Q: What are the two sequences?

A: The target is a BLUF domain-containing protein from Sphingobacteriaceae: MYNIIYISTSSQFFDDYTLASILEASRENNKQVNVTGILLYADGTFLQVLEGEKEDVEYIFNKIICDFRHSNIIELVKGPVKNRIFVEWAMGFASANADVLQEFEGYVNPAELRFISDESHTAAMILLQSFVQNNRMN

The starting design is a 75-residue minibinder: MSKLEKLQERIVESYETNLLDTLEAIAEYLEELIEEFEEAIKENPGNSERYRRQKELLEKTLEYIKSAIEEEKSQ

Modelled complex:
């Protein structure tokens, strides 16, 4: 099992409908290769956790970078892990401005983020919660 | 082994077993990267915009990590 946690900026603005379309495609790609995780977005900044087999996680990571035109990527964690944290989440998503995006099947209310995994005291979950708090998404 | 490489090894080794140590190692890693980008800006004054944007993202990320550390210690 392999894990990537990264933070990045987008070089391109996306309106909500375009972003929703990309998210729907990305969620389907993740399901097909059993990659799970959470993507957070606030004001052009992304924080993402990806979990799965190494080659599948690397494939999904490169595809998401292209689809969202990420730039200024910082890989916080990248390596082997024993356990998956986000077992049911092919791609969970939360955003600071979520009016249209709340209808996305993978949407997660930022205030409820700590309940999506039984293992809430992990570095991944704590980083996700810090992003939510610092961007006032809750 | 470089300081950055040692910090990355500490992150991977502690990731599943020591939450606070993982967060602190990430913070130290980001601080070292920020210092490297500060040096790059000084050495390339005529072409520093890319370095400045990278440094800004590193600083924002460090803020997230420090907030997470503060919350973990307050429990």
């Amino acid at each position: 099992m392999y894990n990537i946690i990264y933070i990045s900026t987008s070089s391109q603005f996306f309106d909500d409908y375009t972003l929703a379309s990309i998210l729907e495609a990305s969620r389907e790609n993740n399901k097909q290769v059993n990659v799970t995780g959470i993507l957070l977005y606030a004001d052009g900044t992304f924080l993402q956790v990806l979990e799965g087999e190494k080659e599948d996680v690397e494939y999904i990571f490169n595809k998401i970078i292209c689809d969202f035109r990420h730039s200024n990527i910082i890989e916080l964690v990248k390596g082997p892990v024993k356990n998956r944290i986000f077992v049911e989440w092919a791609m969970g998503f939360a955003s600071a401005n979520a009016d249209v995006l709340q209808e996305f099947e993978g949407y997660v209310n930022p205030a409820e983020l700590r309940f999506i995994s039984d293992e809430s005291h992990t570095a991944a979950m704590i980083l996700l919660q810090s992003f939510v708090q610092n961007n006032r998404m809750n | 082994m470089s300081k950055l490489e040692k910090l990355q090894e500490r992150i991977v080794e502690s990731y599943e077993t020591n939450l606070l140590d993982t967060l602190e190692a990430i913070a130290e890693y980001l601080e070292e990267l920020i210092e490297e980008f500060e040096e790059a800006i000084k050495e390339n004054p005529g072409n520093s915009e890319r370095y400045r944007r990278q440094k800004e993202l590193l600083e924002k990320t460090l803020e997230y990590i420090k907030s997470a550390i503060e919350e973990e210690k307050s429990q």

Q: Where does it sit?

A: Its three helices cover target strand residues, including I7 and I74 to V81, and the helical stretch from A123 to N135. All structures and binding effects here come from computation rather than measurement. Each step makes swaps in the binder and is compared with the baseline, the best design so far.

Q: What does Y64F do in helix 3?

A: Predicted binding is about unchanged, so the baseline stays. Tyrosine contacts target I7, F131 and N134 and hydrogen-bonds to S130 and N135, while phenylalanine only rests against S130. The hydroxyl seems dispensable.

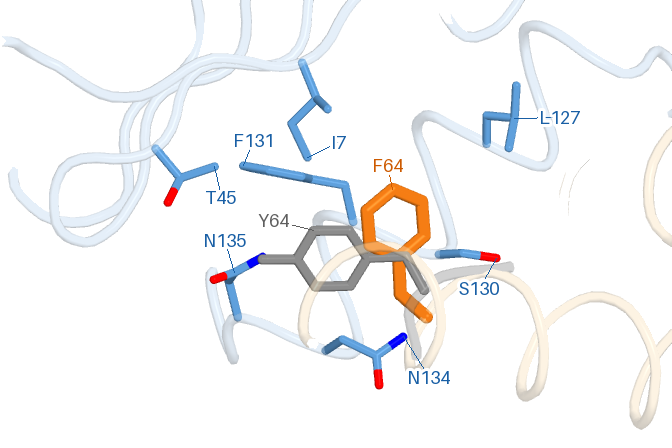
Y64F near target I7, S130 and N135, with the old side chain gray, the new one orange and target residues blue. The close-ups each come from a single predicted structure, whose polar contacts are dashed; the description keeps to bonds found in a majority of the models.

Q: And E16P, in the loop after helix 1?

A: Predicted affinity holds level, and E16 stays. Proline trades hydrogen bonds to the backbone of target K82 and N83 for contact with P80. Binder V12 and Y15 also reach target K78, which may compensate.

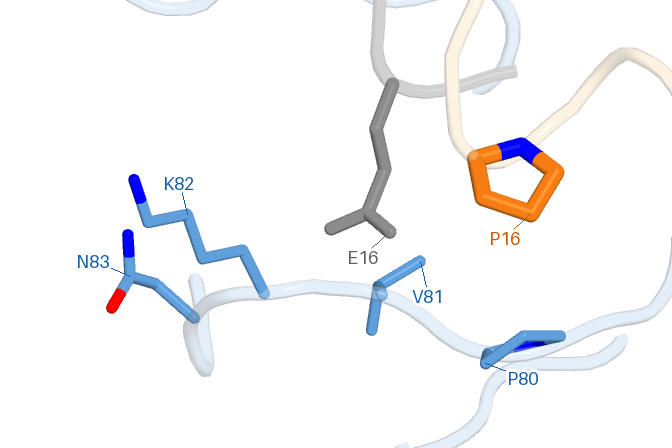
E16P with target P80, V81, K82 and N83.

Q: What about A68L in helix 3?

A: It is predicted to impair binding greatly and is dropped. Alanine grazes target I126 and S130; leucine grazes only I126, and distant hydrogen bonds to target N3 and N83 disappear. The extra bulk may unseat the binder.

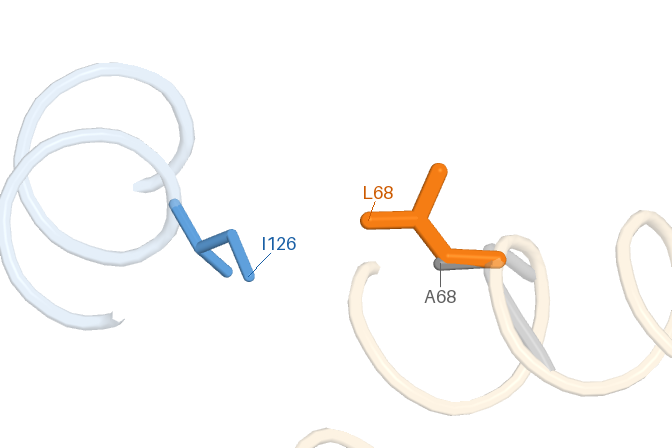
A68L beside target I126, with the old binder overlaid on the new pose.

Q: And L23A in helix 2?

A: This design is predicted to bind worse, so leucine stays. Both residues contact target I126, but alanine presumably buries less of its hydrophobic surface, despite new contacts from other binder residues.

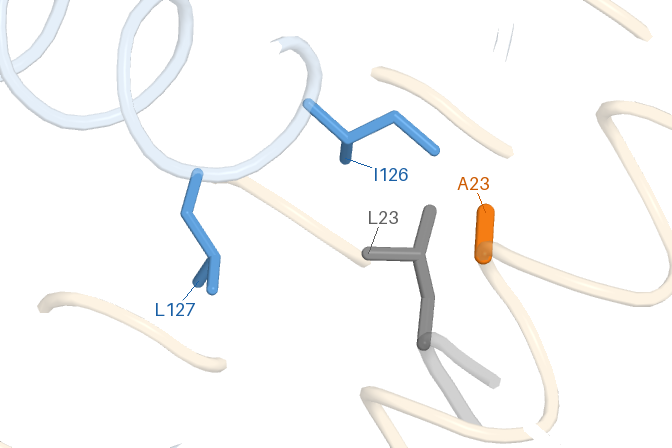
L23A with target I126 and L127.

Q: How does E16D+E63I+E72Q fare?

A: Predicted binding is much the same, and none is kept. The shorter aspartate still reaches target V81 and K82 but loses the N83 bond. Binder positions 63 and 72, in helix 3, only skim the target before and after.

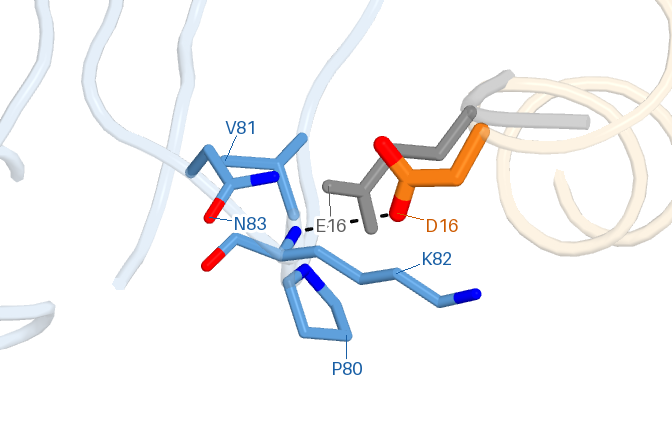
E16D with target V81, K82 and N83.

Q: What about L57A+K60L+A68L, all in helix 3?

A: Predicted affinity is far lower, and the set is discarded. Alanine gives up L57's broad contact with target I7, S8, T9, N72 and I74, leaving a faint touch on I7. Position 60 exchanges a hydrogen bond to target T45 for a backbone one to N134. A68L is very costly alone, so the other swaps' share is unclear.

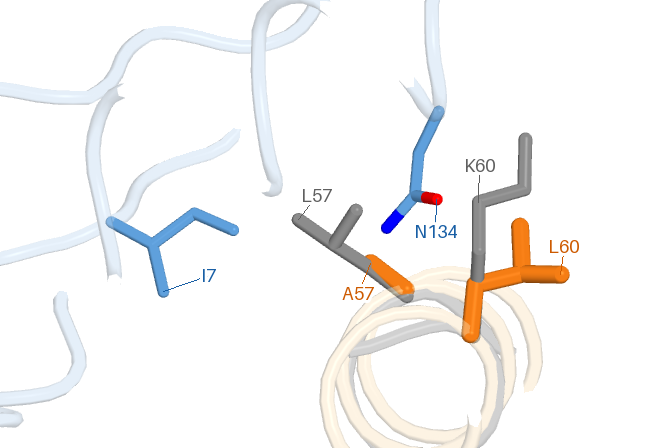
L57A and K60L with target I7 and N134, with the old binder overlaid on the new pose.

Q: And L58I in that helix?

A: It makes no real difference to predicted binding, so L58 remains. Either hydrophobic isomer lies against target I74.

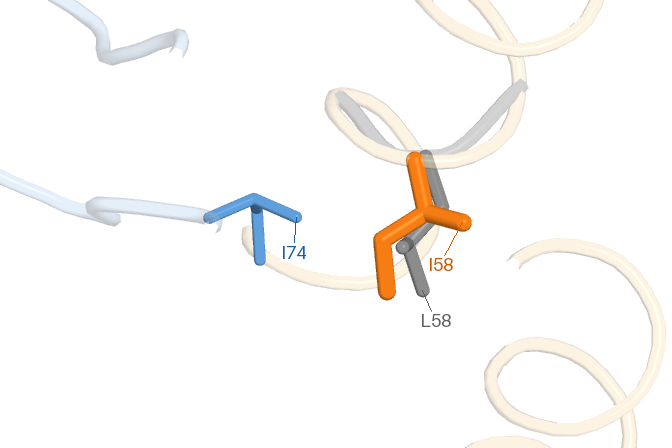
L58I beside target I74.

Q: What does Y15M do in helix 1?

A: It is predicted to impair binding and is set aside. Tyrosine hydrogen-bonds to target N3 and contacts I5, V77, V81 and A123. Methionine keeps only V77, so lost packing and the missing polar tip could both matter.

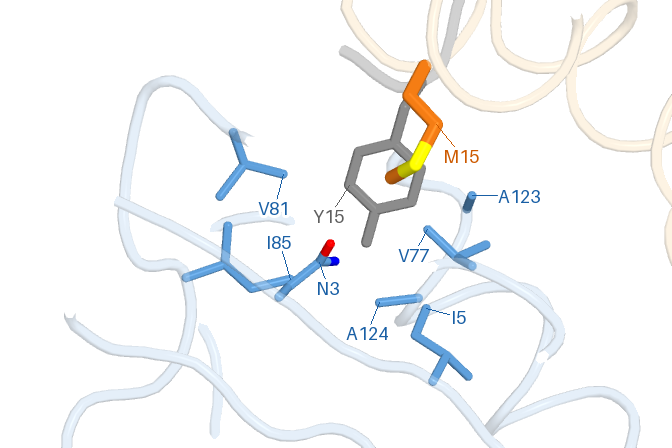
Y15M with target N3, I5, V77, V81 and A123.

Q: And L19Y in helix 2?

A: Predicted affinity is lower, so L19 stays. Leucine nestles among target H121, T122, A123 and I126, while tyrosine keeps only H121 and I126. Bonds to target N3 and K82 also go, suggesting the ring disturbs the wider fit.

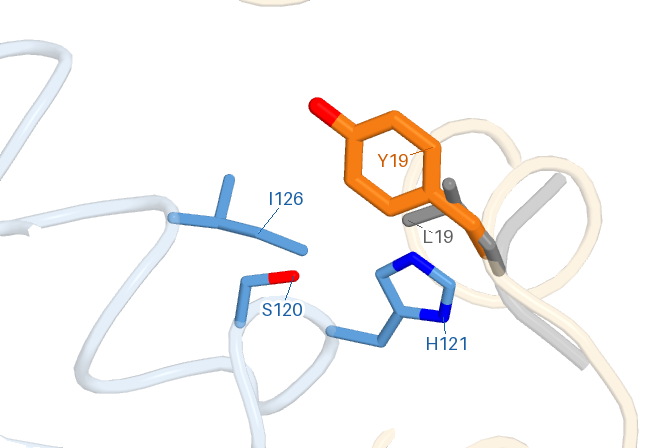
L19Y with target S120, H121 and I126, with the old binder overlaid on the new pose.

Q: How about I26Y+R53T+L57G?

A: The trio is predicted to bind far worse and is dropped. In helix 2, tyrosine replaces I26's light contacts with firmer ones to target V77, A123 and L127. In helix 3, positions 53 and 57 lose touch with the target. Glycine strips L57's packing and can destabilize a helix, a plausible cause that this step doesn't isolate.

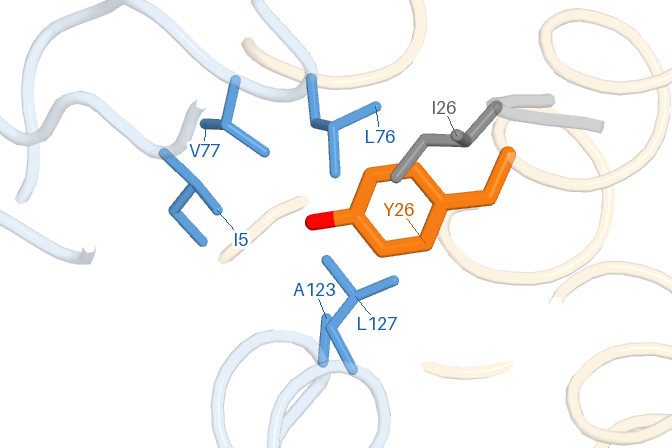
I26Y with target L76, V77, A123 and L127.

Q: What does Y29N do in helix 2?

A: It is predicted to impair binding sharply, so Y29 stays. Tyrosine only brushes target E75, and asparagine brushes E75 and L76, which explains little. The pose shifts, however, and binder E16 loses its hydrogen bonds, so the ring may help hold the binder's shape or position.

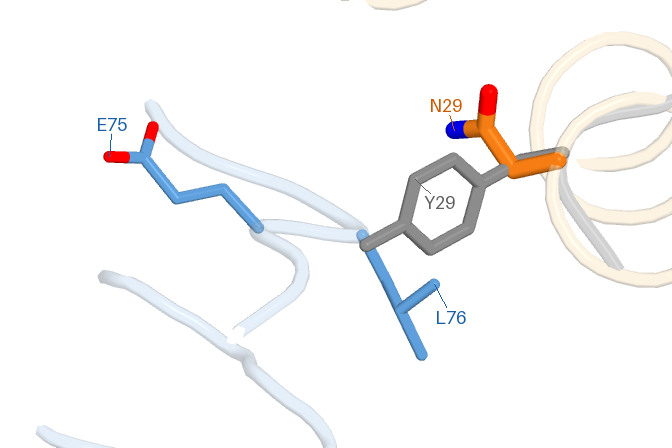
Y29N with target E75 and L76, with the old binder overlaid on the new pose.

Q: And I11L+K60W+Y64E?

A: Predicted affinity is much lower, and the baseline stands. Position 11, in helix 1, loses its packing against target V77. Tryptophan meets target N134 but lacks lysine's bond to T45, and glutamate gives up Y64's hydrophobic partners, target I7 and F131. Any of these could contribute.

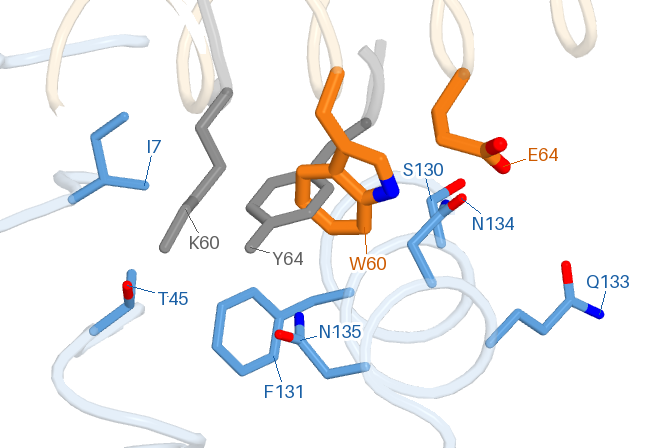
Y64E and K60W with target I7, T45, S130, F131 and N134.

Q: What about F37Y in helix 2?

A: It is predicted to improve binding and becomes the baseline. Neither ring contacts the target steadily. Binder T22 newly meets target A123, but the contacts don't explain what the hydroxyl adds.

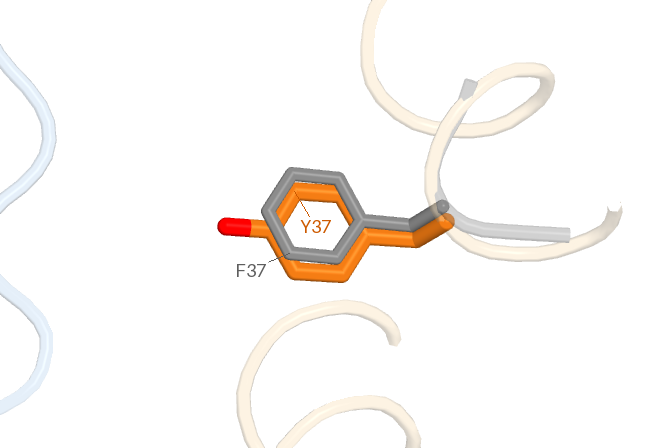
F37Y, with no target residue close enough to be drawn.

Q: And L33W in the same helix?

A: Predicted affinity is essentially unchanged, so the baseline keeps L33. Tryptophan reaches target I74, where leucine has no steady contact, and binder Y29 gains a bond to target E75's backbone. Lost contacts with target N72, N83 and A123 may offset this.

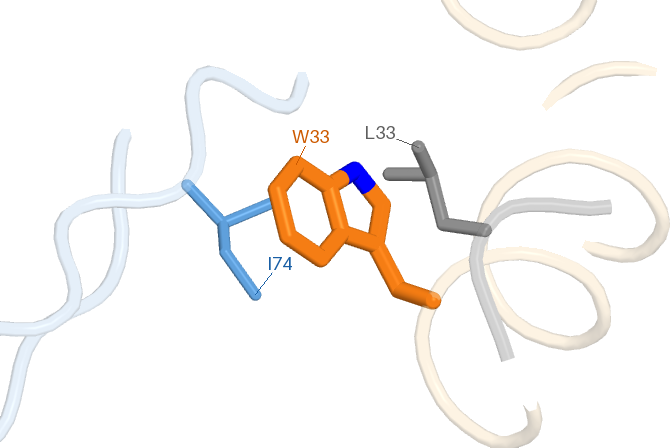
L33W beside target I74.

Q: How does Y15Q+I26L+K73R fare?

A: It is predicted to bind far better, and all three swaps join F37Y in the baseline. Unlike methionine, glutamine keeps the hydrogen bond to target N3, along with V77 and V81 contacts. Leucine settles against target L76, V77 and L127, where I26 only grazes the first two. Position 73, in helix 3, has no steady contact either way. The pose shifts, and binder Q8 bonds to target L76's backbone. Tighter hydrophobic packing may help, but no single swap can be credited.

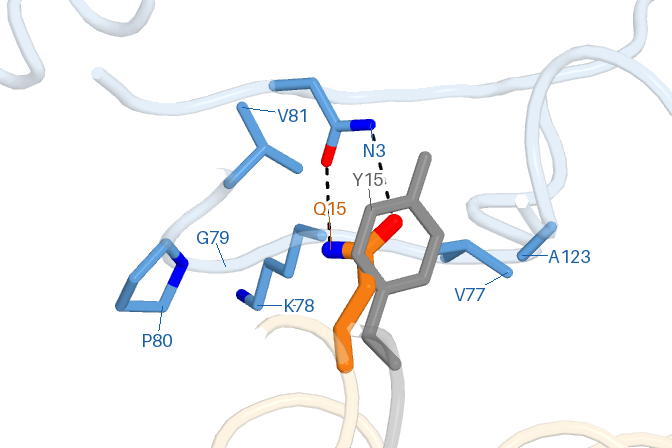
Y15Q with target N3, V77, V81 and A123.

Q: What does Y64W do in helix 3?

A: The design is predicted to bind much worse, so Y64 stays. In this baseline, tyrosine lies along target I126, Q129, S130 and Q133. Tryptophan keeps only S130, and binder Q15 loses its bond to target N3. The double ring may be too large here.

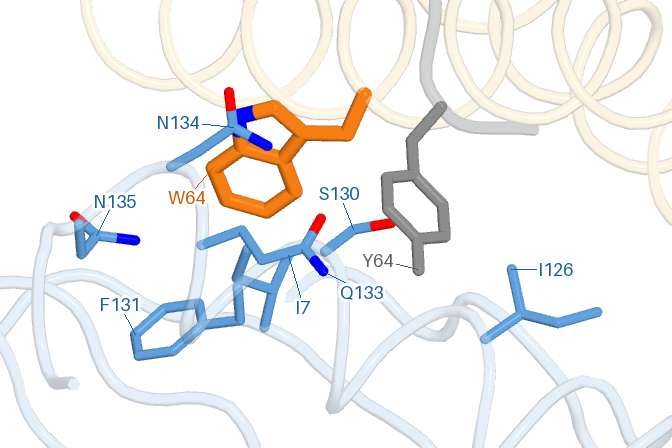
Y64W with target I126, S130, Q133 and N134.

Q: Which design is best overall?

A: The one carrying Y15Q+I26L+F37Y+K73R, with a confidently modelled interface and far higher predicted affinity than the start: MSKLEKLQERIVESQETNLLDTLEALAEYLEELIEEYEEAIKENPGNSERYRRQKELLEKTLEYIKSAIEEERSQ

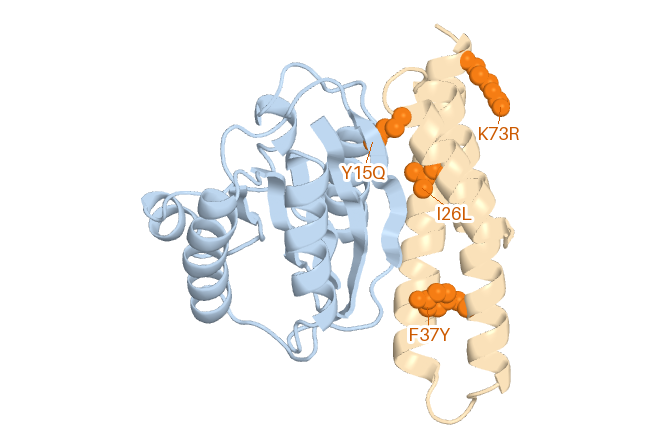
The final complex, with the target pale blue, the binder pale orange and side chains that differ from the start as orange spheres.

Q: What does this target want from a binder?

A: The predictions favor aliphatic side chains on its hydrophobic surface: binder L19 and L23 against target I126, L26 against L76, V77 and L127, and leucine or isoleucine at 58 against I74. Binder I11 on target V77 and L57 on I7 also carry the interface, though both are changed only in combinations.

Around that patch, they favor a hydrogen-bonding side chain at binder position 15 for target N3, a single aromatic ring at 64, a small residue at 68, and tyrosines at 29 and 37, which in the final model meet target E75 and I74. Binder position 16 is tolerant in the starting pose.

The swaps to avoid, on these predictions, are those adding bulk at binder positions 19, 64 or 68, shrinking 23 or 29, or placing methionine at 15. Trimming L57 is also suspect.